Biochemist: The target is a DksA/TraR C4-type zinc finger domain-containing protein from Burkholderiales: MSATLHPDPGLLATGVVHVDELKARLLARARELMAQDAVLRERLASQQSVTTNTFVAGTEGACATEADDEVIALLRHEQDELRAVQDALTRLAEGTYGACLECDEPIGAMRLSVLPEAALCVGCQGMAEHRAGHQASR

The starting binder is a nanobody, numbered sequentially along its chain: QVQLVESGGGLVQAGGSLRLSCAASGSDISDYGIGWYRQAPGKQRDFLAVILTSGGTNYADSVKGRFTISRDNAKNTAYLQMNSLKVEDTAVYYCAARERGSIPPDYWGQGTQVTVSS

Backbone model:
């Protein structure tokens, strides 16, 4: 249900998107990511069972290992996103949603409408990405 | 490093007002985001209001328009002014201090009981 906007000049995003709607989007995304995680974990367990029971005699073990690596990489990526979504939900529960974690200034309604899990304002996000580029992070 | 002590709780009739205080010691309250929370028996702790180091404030929808958070840096104290109190506002009220970069509050007071009678 779309609620009538109640502009709040405080920390939370203002404009056309209500806080309840941002929370609903975050909850939906968390559920989606958890479902994907369960699928990937079942796929990994099934692949490991086949390798152990059927191909241990040294025929196609390398192929099974490559499939495991792909699933593990997907799991790690999705776990990182889930953590960011869960952290945003925690910020909502603690009343600090919409404030940049680094500088306490507003993240901004436009940025939060696109990326509800954002933890940093554009300026602080840019500085963090510049530092990560120097460390060649993933 | 900051210690917080709540005061000002008590028994009040529905429709009445009460002002809670959160006295800080050991550090300047201005270095922290200060929040107020409450917990009724058998329920989870609920967020009520926050004032950040930037001066920005936020309120839970259930108390918006009735509660006002403020702080007085000279007295090293934060306040929660509660107006138009209802029986469902009955709870233990906590203040908490949050360092920059922390998601949950880092330091908590011991709590003060507020009881709203009809």
């Amino acid at each position: 249900m779309s609620a009538t906007l109640h502009p709040d000049p405080g920390l939370l995003a203002t404009g056309v998107v209500h806080v309840d709607e941002l929370k609903a989007r975050l909850l939906a995304r968390a559920r989606e990511l958890m479902a994907q995680d369960a699928v990937l974990r079942e796929r990994l367990a099934s692949q490991q069972s086949v390798t152990t029971n059927t191909f241990v005699a040294g025929t196609e073990g390398a192929c099974a290992t490559e499939a495991d690596d792909e699933v593990i990489a997907l799991l790690r990526h999705e776990q990182d996103e889930l953590r960011a979504v869960q952290d945003a939900l925690t910020r909502l529960a603690e009343g600090t949603y919409g404030a940049c974690l680094e500088c306490d200034e507003p993240i901004g309604a436009m940025r939060l409408s696109v990326l509800p899990e954002a933890a940093l304002c554009v300026g602080c996000q840019g500085m963090a990405e510049h530092r990560a580029g120097h460390q060649a992070s993933r | 490093q900051v210690q917080l002590v709540e005061s000002g709780g008590g028994l009040v009739q529905a429709g009445g007002s009460l002002r809670l205080s959160c006295a800080a010691s050991g550090s300047d309250i201005s270095d922290y985001g200060i929040g107020w929370y409450r917990q009724a028996p058998g329920k989870q702790r609920d967020f009520l209001a926050v004032i950040l180091t930037s001066g920005g404030t936020n309120y839970a929808d259930s108390v918006k328009g009735r509660f006002t958070i403020s702080r007085d840096n000279a007295k090293n104290t934060a306040y929660l002014q509660m107006n138009s109190l209802k029986v469902e506002d009955t709870a233990v009220y906590y203040c908490a201090a949050r360092e920059r970069g922390s998601i949950p509050p880092d330091y908590w007071g011991q709590g003060t009981q507020v009881t709203v009678s009809s």

Where do they meet?

Structural biologist: On a target helix bearing D87, T90, R91 and E94, and the loop from G95 to P106. The binder's CDR2 and CDR3 converge on target D104, while its framework Y37 and F47 meet target E94. None of these binders has been made or assayed, so all structures and binding effects are predictions. Each trial edits the parent, the leading design at that point.

Biochemist: Trial 1 makes L52S, G56D and N58V in CDR2. What happens?

Structural biologist: Predicted affinity is far lower, and no reliable pose emerges. In the parent, L52 rests against target L11 and D104, and N58 hydrogen-bonds to the target's G95 backbone. Serine is smaller, valine's side chain cannot make that bond, and aspartate brings charge to an acidic site. Any could be responsible.

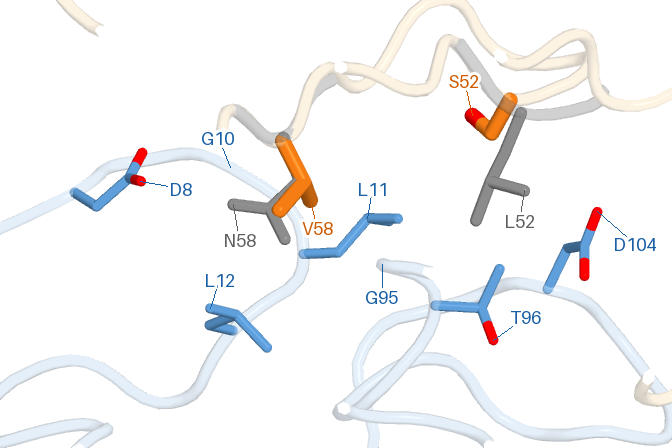
N58V and L52S on the parent's pose near target L11, G95 and D104, with old side chains gray, new ones orange and target residues blue. These views use one predicted model apiece and draw its polar contacts as dashes; the text goes by what most predictions agree on, which may be fewer bonds.

Biochemist: Trial 2 tries G56W and, in CDR3, I103L.

Structural biologist: The pair outperforms the parent in silico and is kept. Glycine only grazed target L11, whereas tryptophan lies against target T96 and A99, plausibly burying more surface. Leucine retains isoleucine's contacts with target D87 and R91 but loses T90. The pose also shifts and binder R100 reaches target E102, so neither edit earns sole credit.

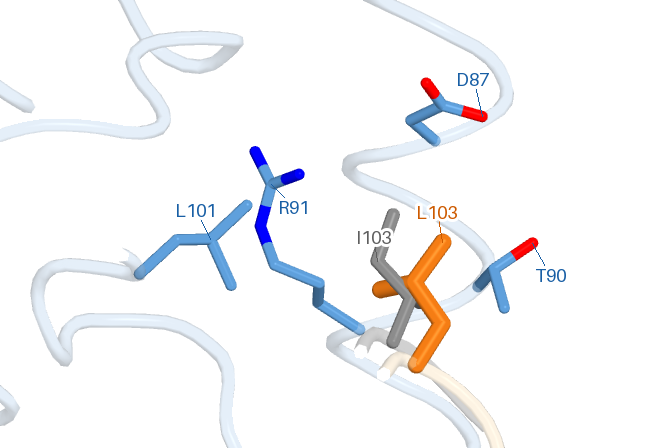
I103L beside target D87, T90 and R91.

Biochemist: What about trial 3, P105H in CDR3?

Structural biologist: The modelled interaction gets stronger, making this the new parent. Like proline, histidine only brushes target E94, now T96 as well, which explains little. However, binder R98 leaves T96 and moves its salt bridge from target E94 to D104, while binder Y37 settles against E94. Removing proline's backbone constraint may let the loop reseat.

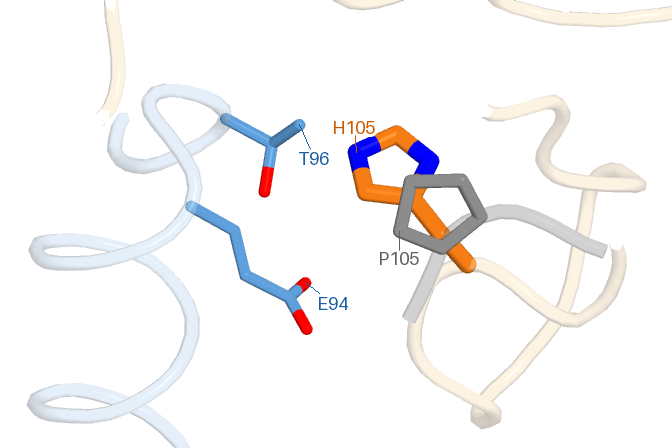
P105H with target E94 and T96.

Biochemist: Trial 4 is T53A, in CDR2.

Structural biologist: It is predicted to bind worse and is dropped. Threonine hydrogen-bonds to target D104 through both backbone and hydroxyl; alanine hardly reaches it. Neighbouring binder S54 rearranges its bonding, and binder R100 loses touch with D104. The hydroxyl probably helps anchor this carboxylate.

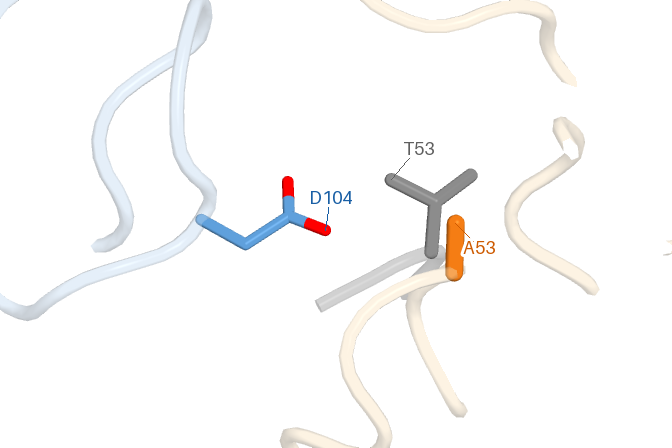
T53A at target D104, with the old binder overlaid on the new pose.

Biochemist: And T57I with S102R, in trial 5?

Structural biologist: Predicted affinity is essentially unchanged, so the parent stays. Neither residue at binder position 57 has a lasting contact. Serine 102 skimmed target L101, and arginine reaches target L120. But binder R98 trades target D104 for E94, and binder D106 comes near E94's like charge, so gains and losses may cancel.

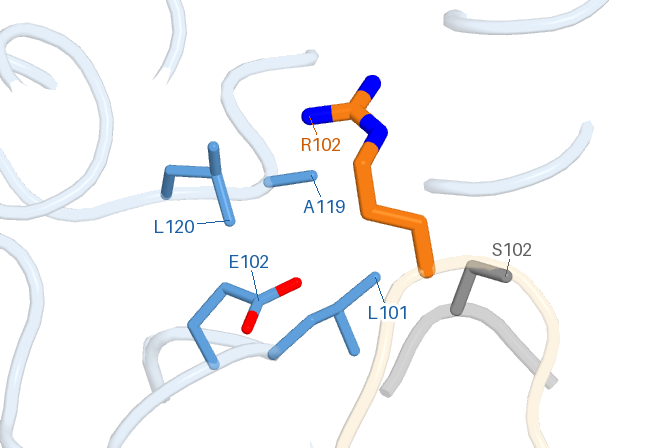
S102R among target L101, E102, A119 and L120.

Biochemist: Trial 6 combines S54D, N58D and G101S.

Structural biologist: It underperforms badly in silico, without a trustworthy pose. Parent S54 hydrogen-bonds to the target's D104 backbone and touches E105, so an aspartate there risks repulsion. D58 would lose asparagine's donor for the target's G95 backbone. Binder G101 bonds backbone to backbone with target L101, where a side chain might not fit.

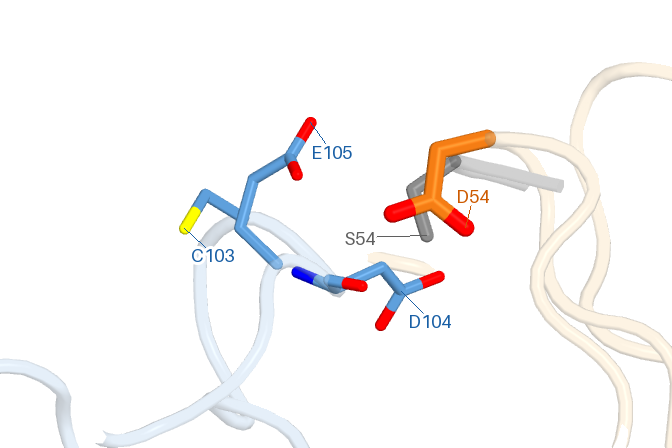
S54D on the parent's pose, by target C103, D104 and E105.

Biochemist: How do L52V, S54F and G101T fare in trial 7?

Structural biologist: This is expected to be a much weaker binder, and its placement is unresolved. Valine shortens the side chain resting on target D104, phenylalanine replaces a small hydrogen-bonding residue with bulk, and threonine could crowd the backbone pairing with target L101. Their effects cannot be separated.

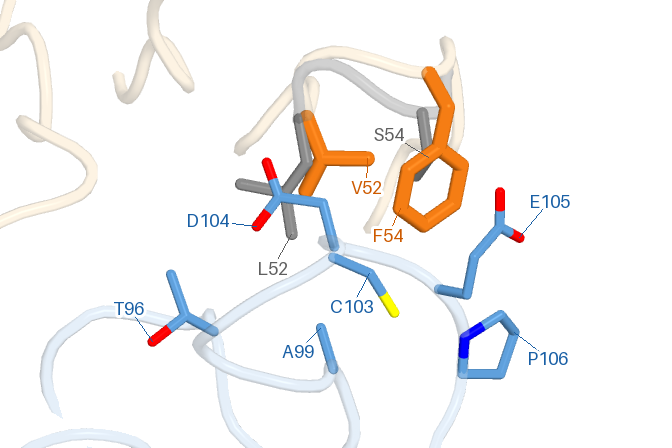
S54F and L52V on the parent's pose, near target D104, E105 and P106.

Biochemist: Trial 8 brings N58Q, R100N and H105V.

Structural biologist: The modelled interaction gets far weaker, with no dependable pose. Glutamine keeps the amide but may overshoot target G95. Parent R100 lies along target C103 and D104, and asparagine has neither its reach nor its charge. H105 made only glancing contacts, which say little about valine.

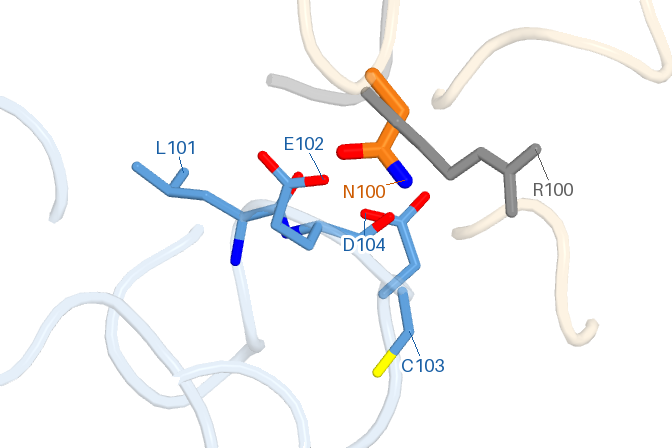
R100N on the parent's pose, alongside target L101 through D104.

Biochemist: Trial 9 changes CDR3 with R98K, S102M and H105I.

Structural biologist: Predicted affinity is higher, and all three carry forward. Lysine preserves the salt bridge to target D104 and adds contact with T96. Methionine, like serine, merely skims target L101. Where histidine grazed target E94, I105 sits against it and hydrogen-bonds to it through the binder backbone. The contacts point toward positions 98 and 105, though neither is isolated.

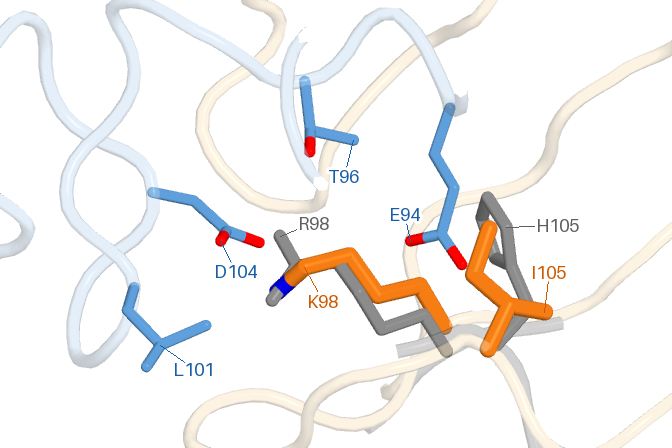
R98K and H105I with target E94, T96 and D104.

Biochemist: Trial 10 pairs L52I with K98M.

Structural biologist: It is predicted to bind much worse, and no convincing complex forms. Methionine is about lysine's size but uncharged, so it cannot form the salt bridge to target D104. That is a likely cause, although isoleucine's branching could also disturb leucine's fit against the same aspartate.

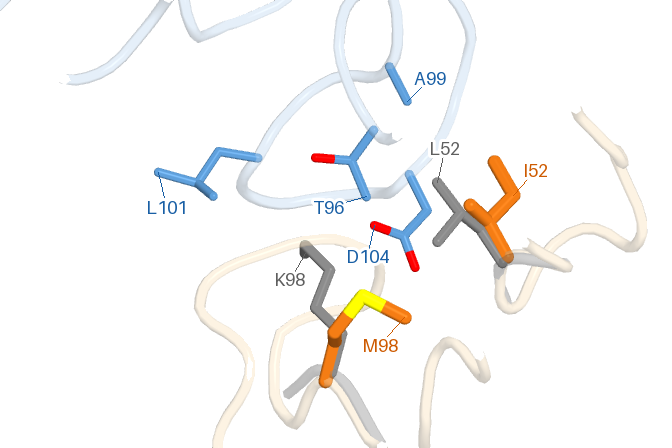
K98M and L52I on the parent's pose, around target T96 and D104.

Biochemist: What do W56F and L103I do in trial 11?

Structural biologist: They perform about as well as the parent in silico and are not adopted. Phenylalanine keeps target A99, exchanging T96 for G98 and P106. Isoleucine keeps target D87 and R91, exchanging T90 for L101. Both positions seem to accept a similar hydrophobic side chain, unless opposing effects cancel.

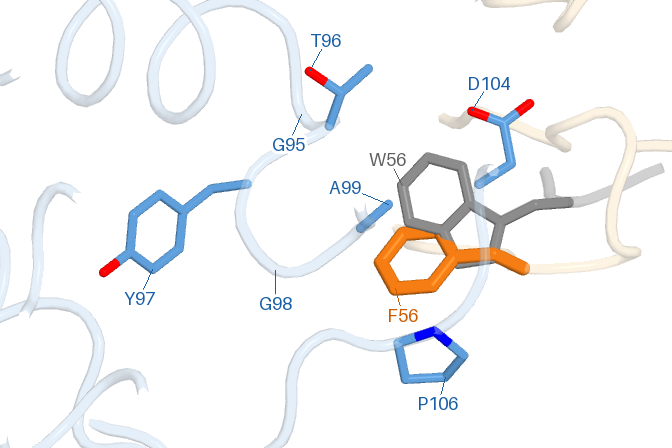
W56F near target T96, G98, A99 and P106.

Biochemist: Trial 12 makes V50T in CDR2, with W56E and I105F.

Structural biologist: Predicted affinity is much lower, and the pose is uncertain. Parent V50 is only marginally in contact with target G95 and T96. Glutamate replaces the ring covering target T96 and A99 with a charge near acidic residues, while phenylalanine may be too bulky for isoleucine's place against target E94.

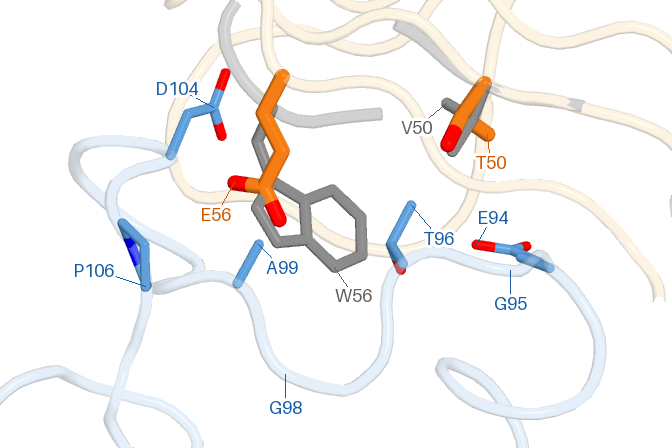
W56E and V50T on the parent's pose, near target G95, T96 and A99.

Biochemist: Trial 13 is T53I plus N58D.

Structural biologist: The variant falls far short in silico and has no credible pose. Isoleucine lacks the hydroxyl that bonds to target D104, consistent with the T53A result. Aspartate cannot donate a hydrogen bond to the target's G95 backbone as asparagine can, but its share of the loss is unknown.

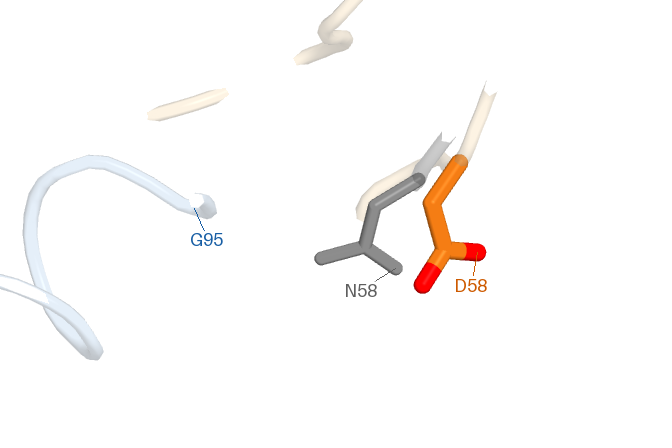
N58D on the parent's pose, beside target G95.

Biochemist: And trial 14, with T53D, W56M and K98I?

Structural biologist: It is expected to be a far weaker binder, again without a settled pose. Target D104 would face a like charge instead of threonine's hydroxyl and lose its lysine partner too. Methionine also gives up the flat ring against target T96 and A99.

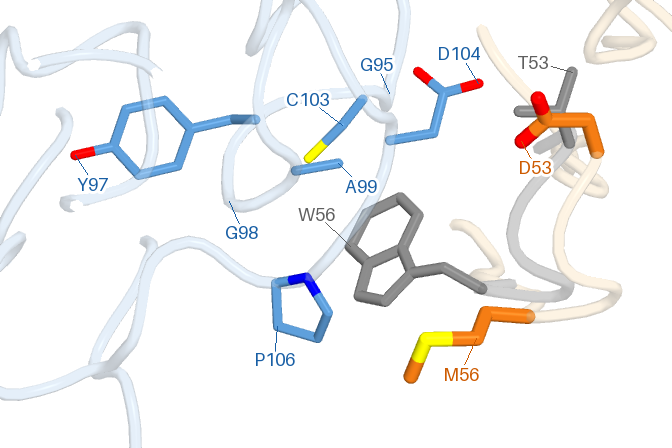
W56M and T53D on the parent's pose, near target A99, D104 and P106.

Biochemist: Trial 15 is R100K alone.

Structural biologist: The modelled interaction holds about steady, and the parent remains. Arginine runs along target E102, C103 and D104; lysine keeps both acidic neighbours but loses C103. Either long, positive side chain appears to suit this patch.

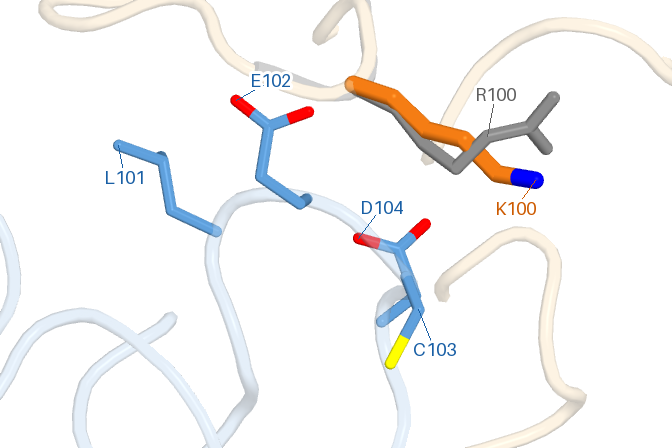
R100K along target E102, C103 and D104.

Biochemist: Trial 16 introduces L52E, N58M and I105V.

Structural biologist: It is predicted to bind far worse and cannot be placed reliably. Glutamate would put negative charge where leucine meets target D104, methionine cannot replace asparagine's bond to target G95, and valine offers less surface to target E94. Which matters most is unclear.

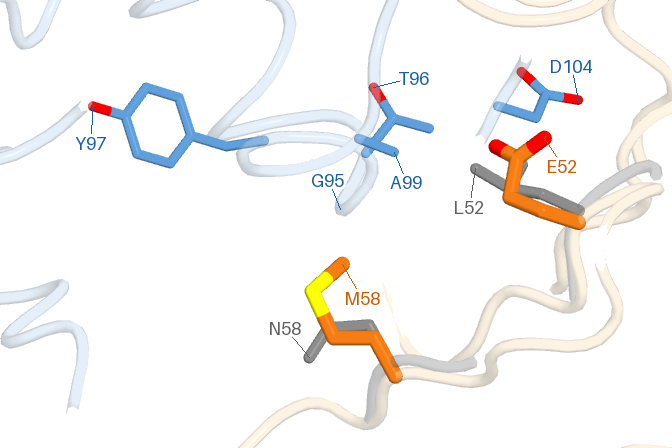
N58M and L52E on the parent's pose, near target G95 and D104.

Biochemist: Which design leads overall?

Structural biologist: The one from trial 9, carrying G56W, R98K, S102M, I103L and P105I relative to the start. It is predicted to bind far better than the starting nanobody, with a confidently modelled interface. Its sequence is: QVQLVESGGGLVQAGGSLRLSCAASGSDISDYGIGWYRQAPGKQRDFLAVILTSGWTNYADSVKGRFTISRDNAKNTAYLQMNSLKVEDTAVYYCAAKERGMLPIDYWGQGTQVTVSS

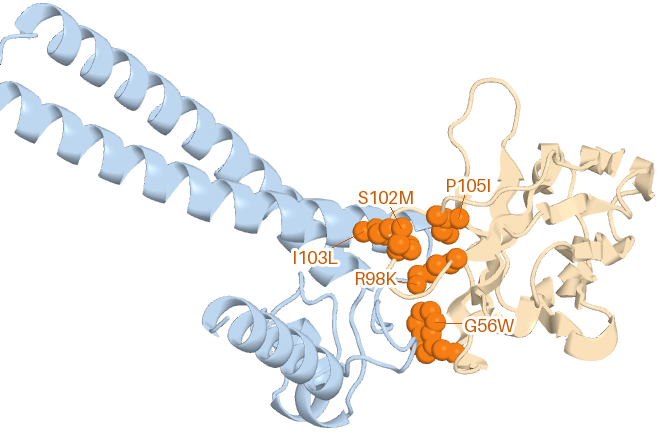
The final complex, with the target pale blue, the binder pale orange and side chains that differ from the start as orange spheres.

Biochemist: So what does this target want from a binder?

Structural biologist: The predictions favor surrounding target D104 with small hydroxyl residues at binder positions 53 and 54, leucine at 52 and a positive charge at 98. Arginine or lysine at 100 suits the adjoining acidic patch. Binder N58 and G101 hydrogen-bond to the target's loop backbone, and an aromatic ring at 56 covers target A99. Leucine or isoleucine at 103 meets the helix, while binder Y37, F47 and I105 gather around target E94.

The predictions argue against acidic substitutions in CDR2, removing the hydroxyl at 53 or the charge at 98, and replacing L52, S54, N58 or G101. Only the warning about position 53 rests on a single edit; the others are inferred from edits made together.